Client: Which surface of the target does this antibody Fv cover? The target is small ribosomal subunit protein uS8c.

Target sequence: MINDSISDLFTRIRNANLVKKDTVVVPFNKVNKSIVEILAQHGFISNYNFYLKKKNKSFFNLTLKFENKKPVIFKLQRISKPGCRIYTNSRNIPKTCGKIGVTILSTSKGIISDREAIKLNVGGELIGFIL

Starting design: VH: QVQLVESGGGLVKPGGSLRLSCAASGFTFDDYDMTWIRQAPGQGLEWVSYISDTGIVIYYADSVKGRFTISRDNAKNSLFLQMNSLRVEDTAVYYCARTYEGSFFDVWGQGTTVTVSS VL: DIQMTQSPSSLSASVGDRVTITCRASQSTFSNLNWYQQKPGKAPKLLIYADDNLESGVPSRFSGSGSGTDFTLTISSLQPEDFATYYCQQDIYNPRYTFGQGTRLEIK

This is the structural model for those sequences.
């Protein structure tokens, strides 16, 4: 069964950036938490808050980042998809768009950026790319 | 039963160091973010530091940044706070707390007392 | 910086009274507000999470309300075991947290 909450997350962020919204609400789950943390750590969003309606109905509120009225996030691209998984080892992690972009990996150490995967000397599934 | 137990508090002189520990039991430790909160004598609650479930994301209160180091060992169900360059104003009861989805603290330890005094 | 101001700082009330404690944020965020109870010599205990949700095992006489910058904890019929200090708390930006200064409730 296709479960692509990551593509949903990326779509929500892209749509909010397109209409220049200051904030966007995205679902809370462990995968999205890791991606949101990567976005914040690398300066792609200004900050995030946790927002909770009920214990089983949690969300992030992301504060989006714009420079010269353009979104700081230029590109959010899913790499691995259901039915077409793409893996790499720690030596072959792609350096897309030089050193500006960030690749997201699912590893034995969790969902982490390419910078962290290199430090930890781990490979994994290529989830997405942020520019 | 879900439980957090702090240890490692004591009396120390200004400029000294202490290491606090928090032992977790009764829940899956590596599913939860963890937080240190302190309370000076007769005062309110003050957030000290946060560490994510993976240990990768860490934040500090400005009052302790550069002096305190939070860490966790998920294999040992343990949370730590290394406190260096201690000041008299760091005197407090230190609580570790389980952080529910980044929002609130649903489980607290009993606290461990740190006294910084010459 | 966002500050949480509780009112009153202390109060005395009789068993059976309705008690209201307020918490005001210096500016609005998209953060939830949470309430804790702390009895002397004990760790804090979660009462209310996400503005108005009662934590499991907390008596139904406790309730939370409010939004934006103004939040209220209400005890509908005060009991002797309710004497304590009460704190509000929010997460502000990225996992950073702030507490109100506390409200001491004394029972006559």
């Amino acid at each position: 069964m296709i479960n692509d909450s990551i593509s949903d997350l990326f779509t929500r962020i892209r749509n909010a950036n397109l209409v220049k919204k200051d904030t966007v609400v995205v679902p809370f789950n462990k995968v999205n938490k890791s991606i949101v943390e990567i976005l914040a750590q690398h300066g792609f969003i200004s900050n995030y808050n946790f927002y909770l309606k009920k214990k089983n109905k949690s969300f992030f509120n992301l504060t989006l980042k714009f420079e010269n009225k353009k979104p700081v996030i230029f590109k959010l691209q899913r790499i691995s998809k259901p039915g077409c998984r793409i893996y790499t080892n720690s030596r072959n992690i792609p350096k897309t768009c030089g050193k500006i972009g960030v690749t997201i990996l699912s590893t034995s150490k969790g969902i982490i950026s390419d910078r962290e995967a290199i430090k930890l000397n781990v490979g994994g599934e290529l989830i997405g790319f942020i520019l | 039963q879900v439980q957090l137990v702090e240890s490692g508090g004591g009396l120390v002189k200004p400029g000294g160091s202490l290491r606090l520990s928090c032992a977790a039991s009764g829940f899956t430790f590596d599913d939860y973010d963890m937080t240190w909160i302190r309370q000076a004598p007769g005062q309110g609650l003050e957030w000290v530091s946060y560490i994510s479930d993976t240990g990768i994301v860490i934040y500090y209160a400005d009052s302790v940044k550069g002096r305190f180091t939070i860490s966790r060992d998920n294999a040992k169900n343990s949370l730590f706070l290394q406190m260096n360059s201690l000041r008299v104003e760091d005197t407090a009861v230190y609580y570790c707390a389980r952080t529910y989805e980044g929002s609130f603290f649903d489980v607290w330890g009993q606290g461990t007392t740190v006294t910084v005094s010459s | 910086d966002i500050q949480m101001t509780q009112s009153p700082s202390s109060l005395s009330a009789s068993v059976g009274d309705r008690v209201t404690i307020t918490c005001r944020a210096s500016q609005s965020t998209f953060s939830n507000l949470n309430w804790y109870q702390q009895k002397p010599g004990k760790a804090p205990k979660l009462l209310i999470y996400a503005d108005d949700n009662l934590e499991s095992g907390v008596p139904s006489r406790f309730s939370g309300s409010g939004s934006g910058t103004d939040f209220t904890l209400t005890i509908s019929s005060l009991q002797p075991e309710d004497f304590a200090t009460y704190y509000c708390q929010q997460d502000i930006y990225n996992p950073r947290y702030t507490f109100g200064q506390g409200t001491r409730l004394e029972i006559k």

Consultant: It covers a strand and loop from Asn47 to Ser58, plus a helix bearing Lys30, Lys33 and Glu37. Target residues have no prefix, while H: and L: mark the binder's heavy and light chains, each numbered sequentially. Every structure and change in binding here is a prediction, with no measurement behind it.

Client: What happens with H:I56F and L:I92H?

Consultant: H:Ile56 rests against Glu116, and the L:Ile92 backbone hydrogen-bonds to Asn49. The mutant scores above the start and becomes the best design so far. H:Phe56 meets Lys109, Ile112 and Leu120, and its backbone bonds to Gln41. L:His92 only grazes Asn49, and H:Asp53 loses its salt bridge to Lys30. The ring's wider nonpolar contact may explain the gain, though neither mutation is tested alone.

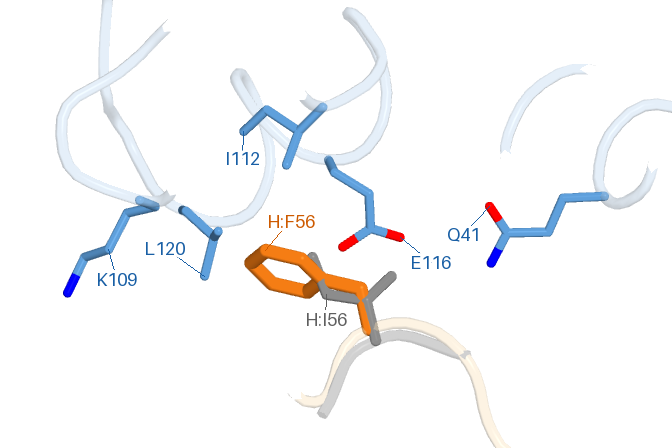
H:I56F near Lys109, Ile112 and Leu120, with the old side chain gray, the new one orange and target residues blue. Dashes in these pictures mark polar contacts in a single prediction; the text counts only contacts that most of the models share.

Client: And L:F30I with L:Y93D?

Consultant: L:Phe30 lies against Asn61, and L:Tyr93 against Asn47. Predicted binding is far worse. L:Ile30 just brushes Asn49, as L:Asp93 does Asn47. Hydrogen bonds to Gln41 and the backbones of Tyr48 and Leu52 disappear, suggesting a disturbance beyond the mutated sites.

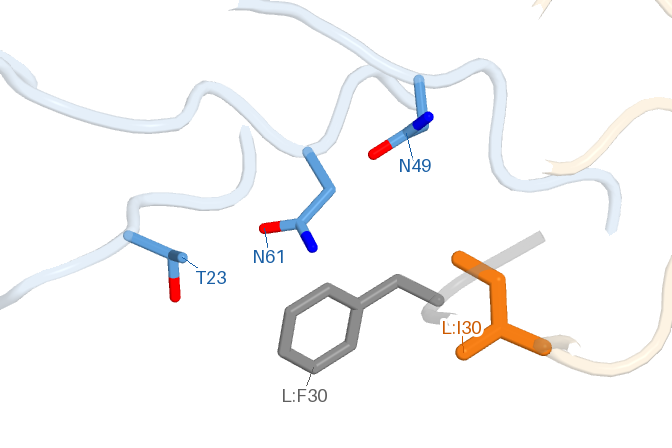
L:F30I near Thr23, Asn49 and Asn61.

Client: What about H:F56V, H:Y59T and L:N94Y?

Consultant: H:Phe56 covers the Ile112 patch, H:Tyr59 grazes Tyr48, and L:Asn94 hydrogen-bonds to Asn47 and Tyr48. This scores below the best design so far. H:Val56 leaves the patch, H:Thr59 has no lasting contact, and L:Tyr94 bonds only through its backbone. Those losses probably outweigh a new bond from H:Thr54 to Glu37.

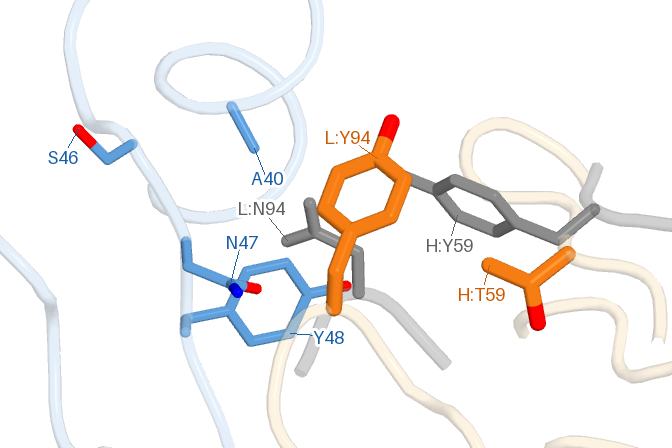
L:N94Y and H:Y59T near Ala40, Asn47 and Tyr48.

Client: How do H:Y50M, H:F56Y and L:P95L fare?

Consultant: H:Tyr50 skims Lys33 and Glu37, H:Phe56 sits on its patch, and L:Pro95 nestles against Tyr48 and Phe50. The mutant scores far below the best design so far. Its position on the target is uncertain, so contacts cannot explain why. Losing proline might loosen that loop.

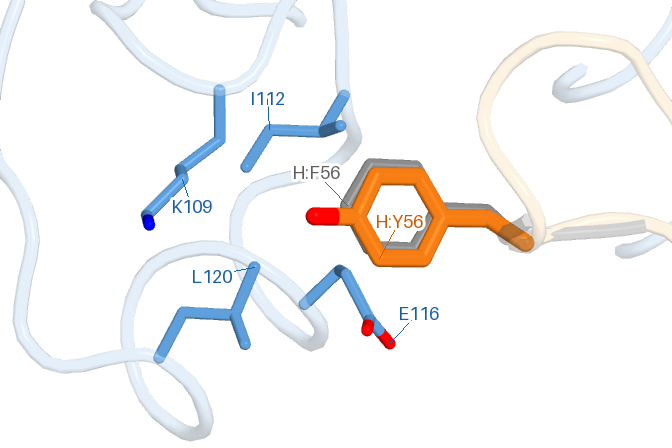
H:F56Y near Lys109, Ile112 and Leu120.

Client: Suppose we take H:F56K, H:E101L and H:G102V?

Consultant: H:Phe56 contacts the Ile112 patch, H:Glu101 touches Phe28 and bonds to Ser58, and H:Gly102 brushes Phe50. This is predicted to bind worse. H:Lys56 gains a salt bridge to Glu116, and both new nonpolar residues reach Phe28. That apparently fails to repay lost hydrogen bonds to Ser58, Leu52 and Tyr48.

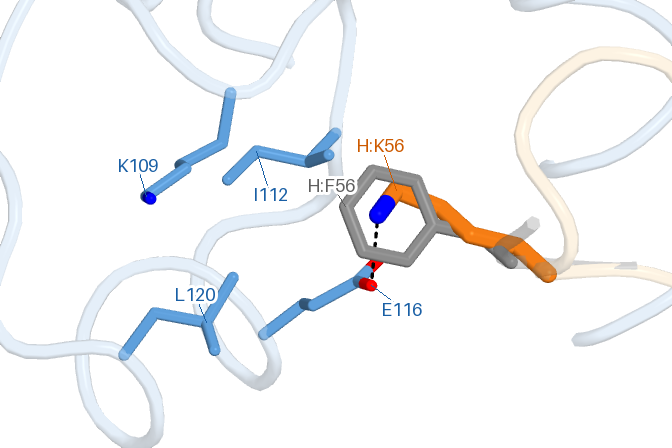
H:F56K near Ile112 and Glu116.

Client: And H:E101L with L:Y93M?

Consultant: H:Glu101 meets Phe28 and Ser58, while L:Tyr93 leans on Asn47. The pair scores far below the best design so far. H:Leu101 contacts Phe28 and Phe50, and L:Met93 still reaches Asn47. But the Ser58 bond and the backbone pairing with Tyr48 go, and L:Asn32 switches its bond from Leu52 to Phe50. Nonpolar contact again seems a poor substitute.

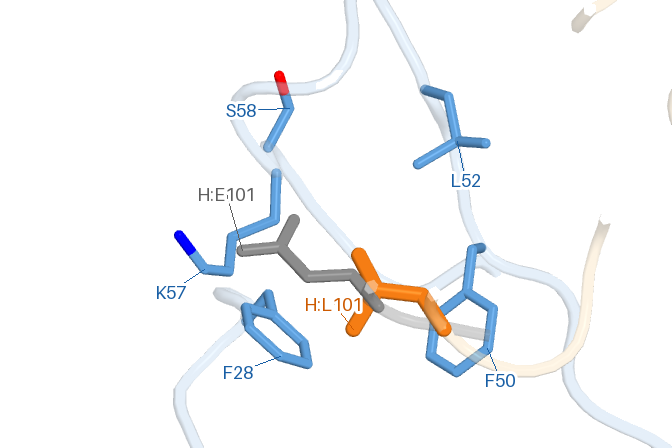
H:E101L near Phe28, Phe50 and Ser58.

Client: What do H:Y59S, L:A50P and L:H92P do?

Consultant: L:Ala50 sits against Leu52, while H:Tyr59 and L:His92 lightly touch Tyr48 and Asn49, respectively. Binding is predicted to be far worse. The prolines keep similar contacts, and H:Ser59 has no stable one. L:Asn32 loses its Leu52 bond and L:Pro95 leaves Phe50, perhaps because the new prolines constrain the loops differently.

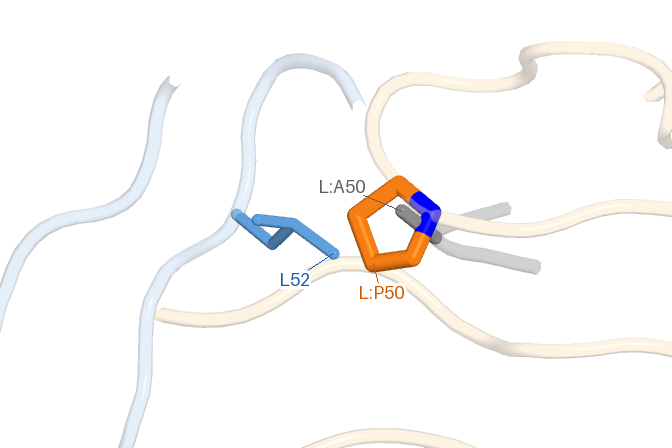
L:A50P beside Leu52.

Client: How about H:D33I, H:G102S and L:Y93D?

Consultant: H:Asp33 forms a salt bridge with Lys33, H:Gly102 grazes Phe50, and L:Tyr93 contacts Asn47. This scores far below the best design so far, with no reliable placement. Isoleucine cannot pair with lysine's charge, which may contribute.

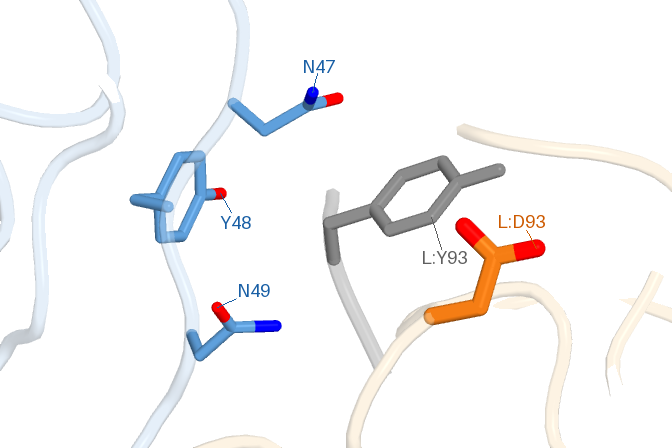
L:Y93D, overlaid on the earlier design's pose, near Asn47, Tyr48 and Asn49.

Client: And H:S52K, L:S31K and L:D91E?

Consultant: All three original residues make only light contact: H:Ser52 with Lys33 and Glu37, L:Ser31 with Asn49 and Phe50, and L:Asp91 with Phe50. The mutant is predicted to bind far worse. Its geometry is unresolved, but longer side chains could crowd the interface, and added lysines could repel this lysine-rich surface.

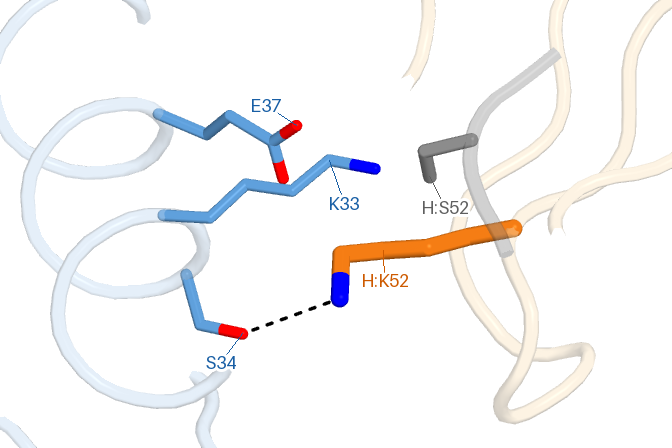
H:S52K near Lys33, Ser34 and Glu37.

Client: What comes of H:D33E, H:S52Y and L:F30D?

Consultant: H:Asp33 pairs with Lys33, H:Ser52 skims the same helix, and L:Phe30 meets Asn61. The combination scores far below the best design so far. No dependable complex emerges. Glutamate keeps the charge, so its extra length, the tyrosine's bulk or the lost ring could each be responsible.

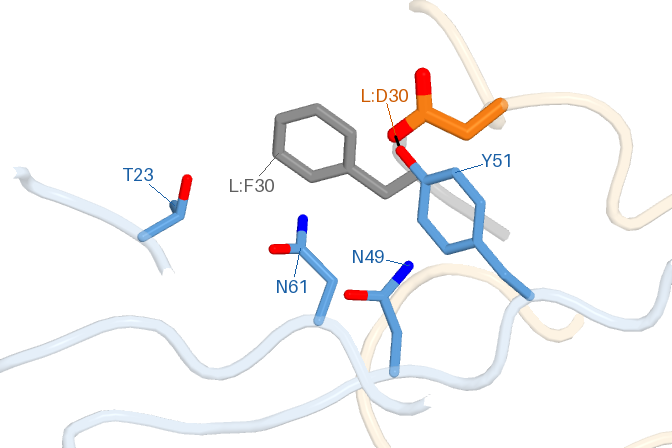
L:F30D near Asn49, Tyr51 and Asn61.

Client: What about H:F104A with L:Y93V?

Consultant: H:Phe104 presses on Leu52, and L:Tyr93 on Asn47. Predicted binding is worse. L:Val93 still meets Asn47, but H:Ala104 makes no consistent contact. Reduced burial of Leu52 is a plausible cause, although both rings go together.

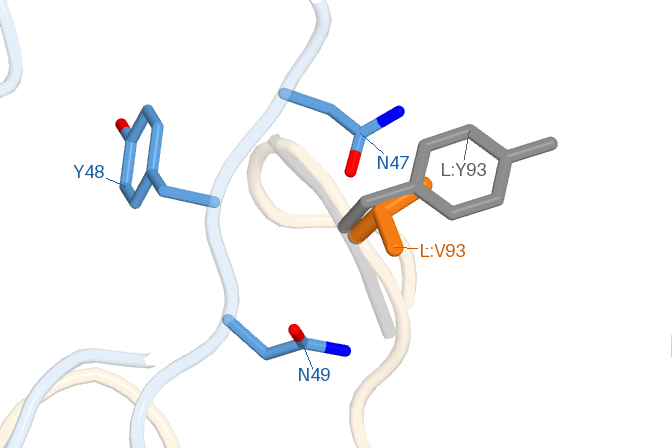
L:Y93V near Asn47, Tyr48 and Asn49.

Client: And H:Y50D with H:D53V?

Consultant: H:Tyr50 brushes Lys33 and Glu37, and H:Asp53 makes a salt bridge to Lys33. The pair is predicted to bind far worse and cannot be placed with confidence. Valine removes a charge partner, and the new aspartate apparently cannot stand in for it.

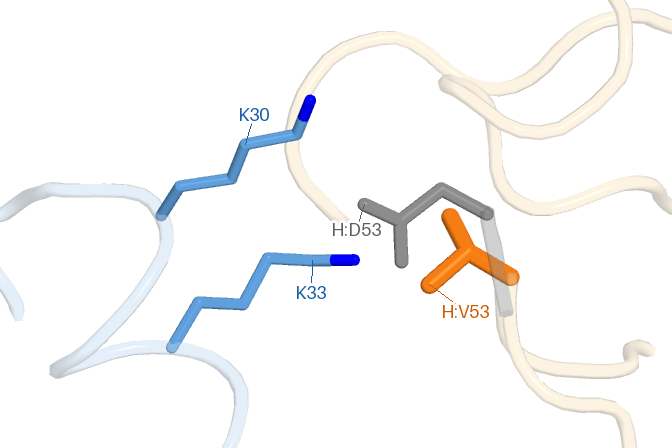
H:D53V near Lys30 and Lys33.

Client: How do H:D30E, H:D33E and H:F56M compare?

Consultant: H:Asp30 grazes Lys30, H:Asp33 pairs with Lys33, and H:Phe56 covers the Ile112 patch. The mutant scores far below the best design so far, without a trustworthy structure. Every charge is preserved, suggesting that side-chain length or shape matters too.

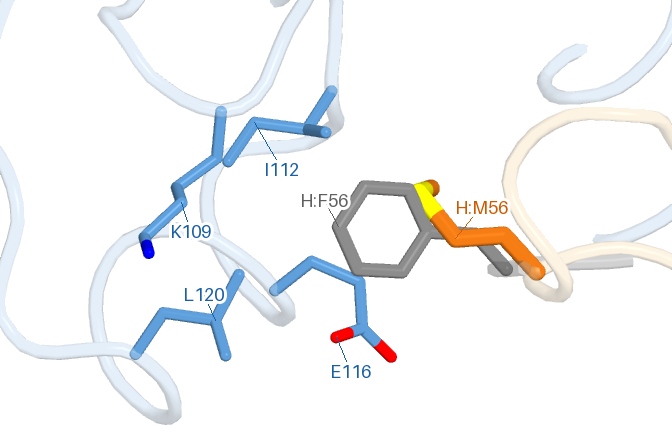
H:F56M near Lys109, Ile112 and Leu120.

Client: Suppose H:F56L accompanies L:N32D?

Consultant: H:Phe56 occupies that same patch, and L:Asn32 hydrogen-bonds to the Leu52 backbone. Predicted binding is far worse, and the arrangement is uncertain. Unlike asparagine, aspartate cannot donate a side-chain hydrogen bond, though the missing ring may also matter.

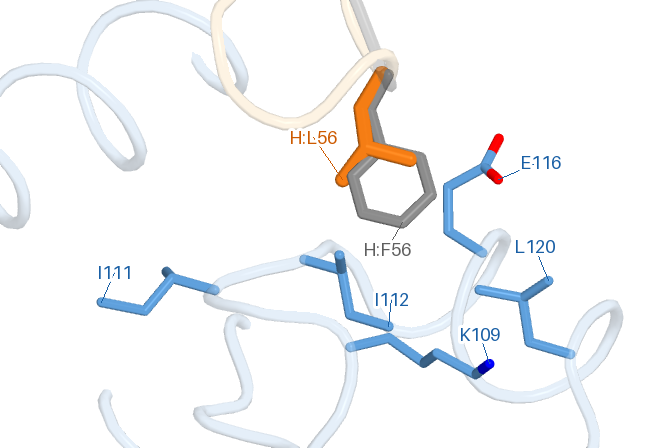
H:F56L near Ile111, Ile112 and Leu120.

Client: What happens with H:D33N and L:Y93I?

Consultant: H:Asp33 bridges to Lys33, and L:Tyr93 rests on Asn47. This scores far below the best design so far, with no clear docking position. Asparagine keeps aspartate's size without its charge, so a lost salt bridge is one possible cause.

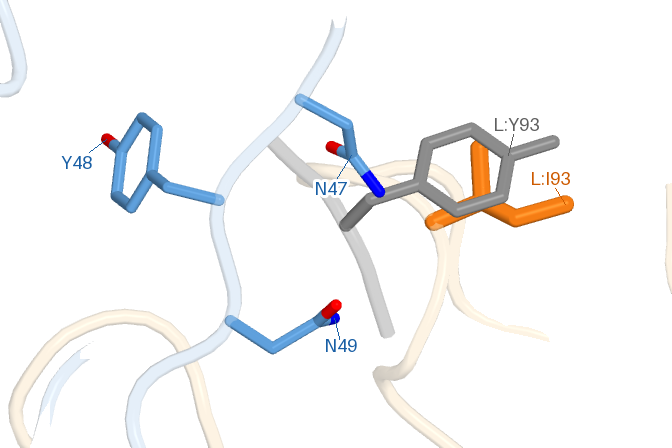
L:Y93I near Asn47, Tyr48 and Asn49.

Client: And L:F30I, L:D91N and L:Y93D?

Consultant: L:Phe30 contacts Asn61, L:Asp91 hardly reaches Phe50, and L:Tyr93 lies against Asn47. The mutant is predicted to bind better and becomes the best design so far. L:Asn91 hydrogen-bonds to Asn49 and the Phe50 backbone. L:Ile30 meets Tyr51 and Asn61 and bonds through its backbone to Asn49, while L:Asp93 holds the Asn47 contact. H:Phe56 loses its Gln41 bond and Lys109 contact.

Without L:D91N, the other two mutations score far worse, so it makes the difference in this combination. Its amide probably supplies a hydrogen-bond donor that the target strand can use.

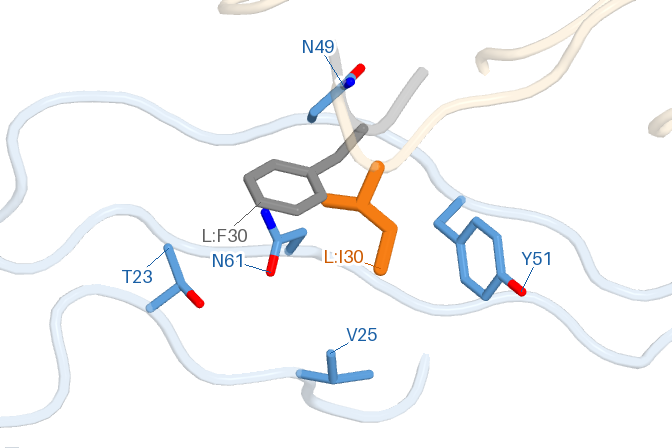
L:F30I near Asn49, Tyr51 and Asn61.

Client: Which design is best overall?

Consultant: The one carrying H:I56F, L:F30I, L:D91N, L:I92H and L:Y93D. It scores far above the start, and its interface is confidently predicted.

Final design: VH: QVQLVESGGGLVKPGGSLRLSCAASGFTFDDYDMTWIRQAPGQGLEWVSYISDTGFVIYYADSVKGRFTISRDNAKNSLFLQMNSLRVEDTAVYYCARTYEGSFFDVWGQGTTVTVSS VL: DIQMTQSPSSLSASVGDRVTITCRASQSTISNLNWYQQKPGKAPKLLIYADDNLESGVPSRFSGSGSGTDFTLTISSLQPEDFATYYCQQNHDNPRYTFGQGTRLEIK

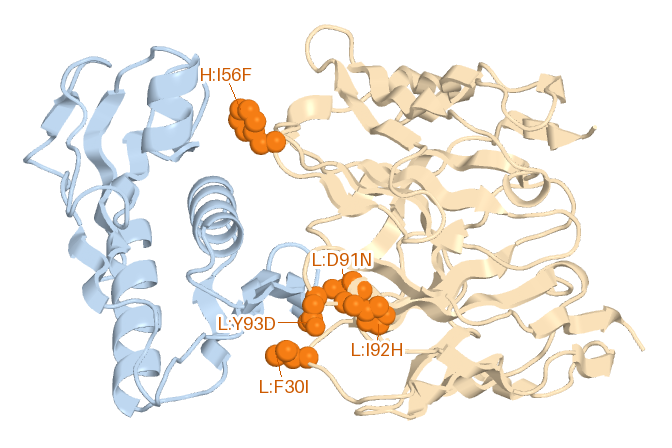
The final complex, with the target pale blue, the binder pale orange and side chains that differ from the start as orange spheres.

Client: So what does this target want from a binder?

Consultant: The predictions favor hydrogen bonds along its exposed backbone, with L:Asn94, L:Asn91, L:Asn32 and L:Asn53 meeting Tyr48, Phe50, Leu52 and Lys53, respectively. They favor acids facing its lysines: H:Asp31 at Lys30, H:Asp33 and H:Asp53 at Lys33, and L:Glu55 at Lys55. H:Glu101 gives Ser58 a polar partner.

Nonpolar contact centers on Leu52, surrounded by H:Tyr100, H:Phe104, L:Tyr49 and small L:Ala50, while L:Pro95 covers Tyr48 and Phe50. H:Phe56 is not among the main final contacts, though every mutant replacing it scores lower.

The predictions discourage altering the aspartates facing Lys33, enlarging H:Ser52, adding prolines to the light-chain loops, and trading hydrogen bonds for nonpolar bulk. These warnings all come from combined mutations, and context matters: L:Ile30 and L:Asp93 are favored here only alongside the neutral amide of L:Asn91.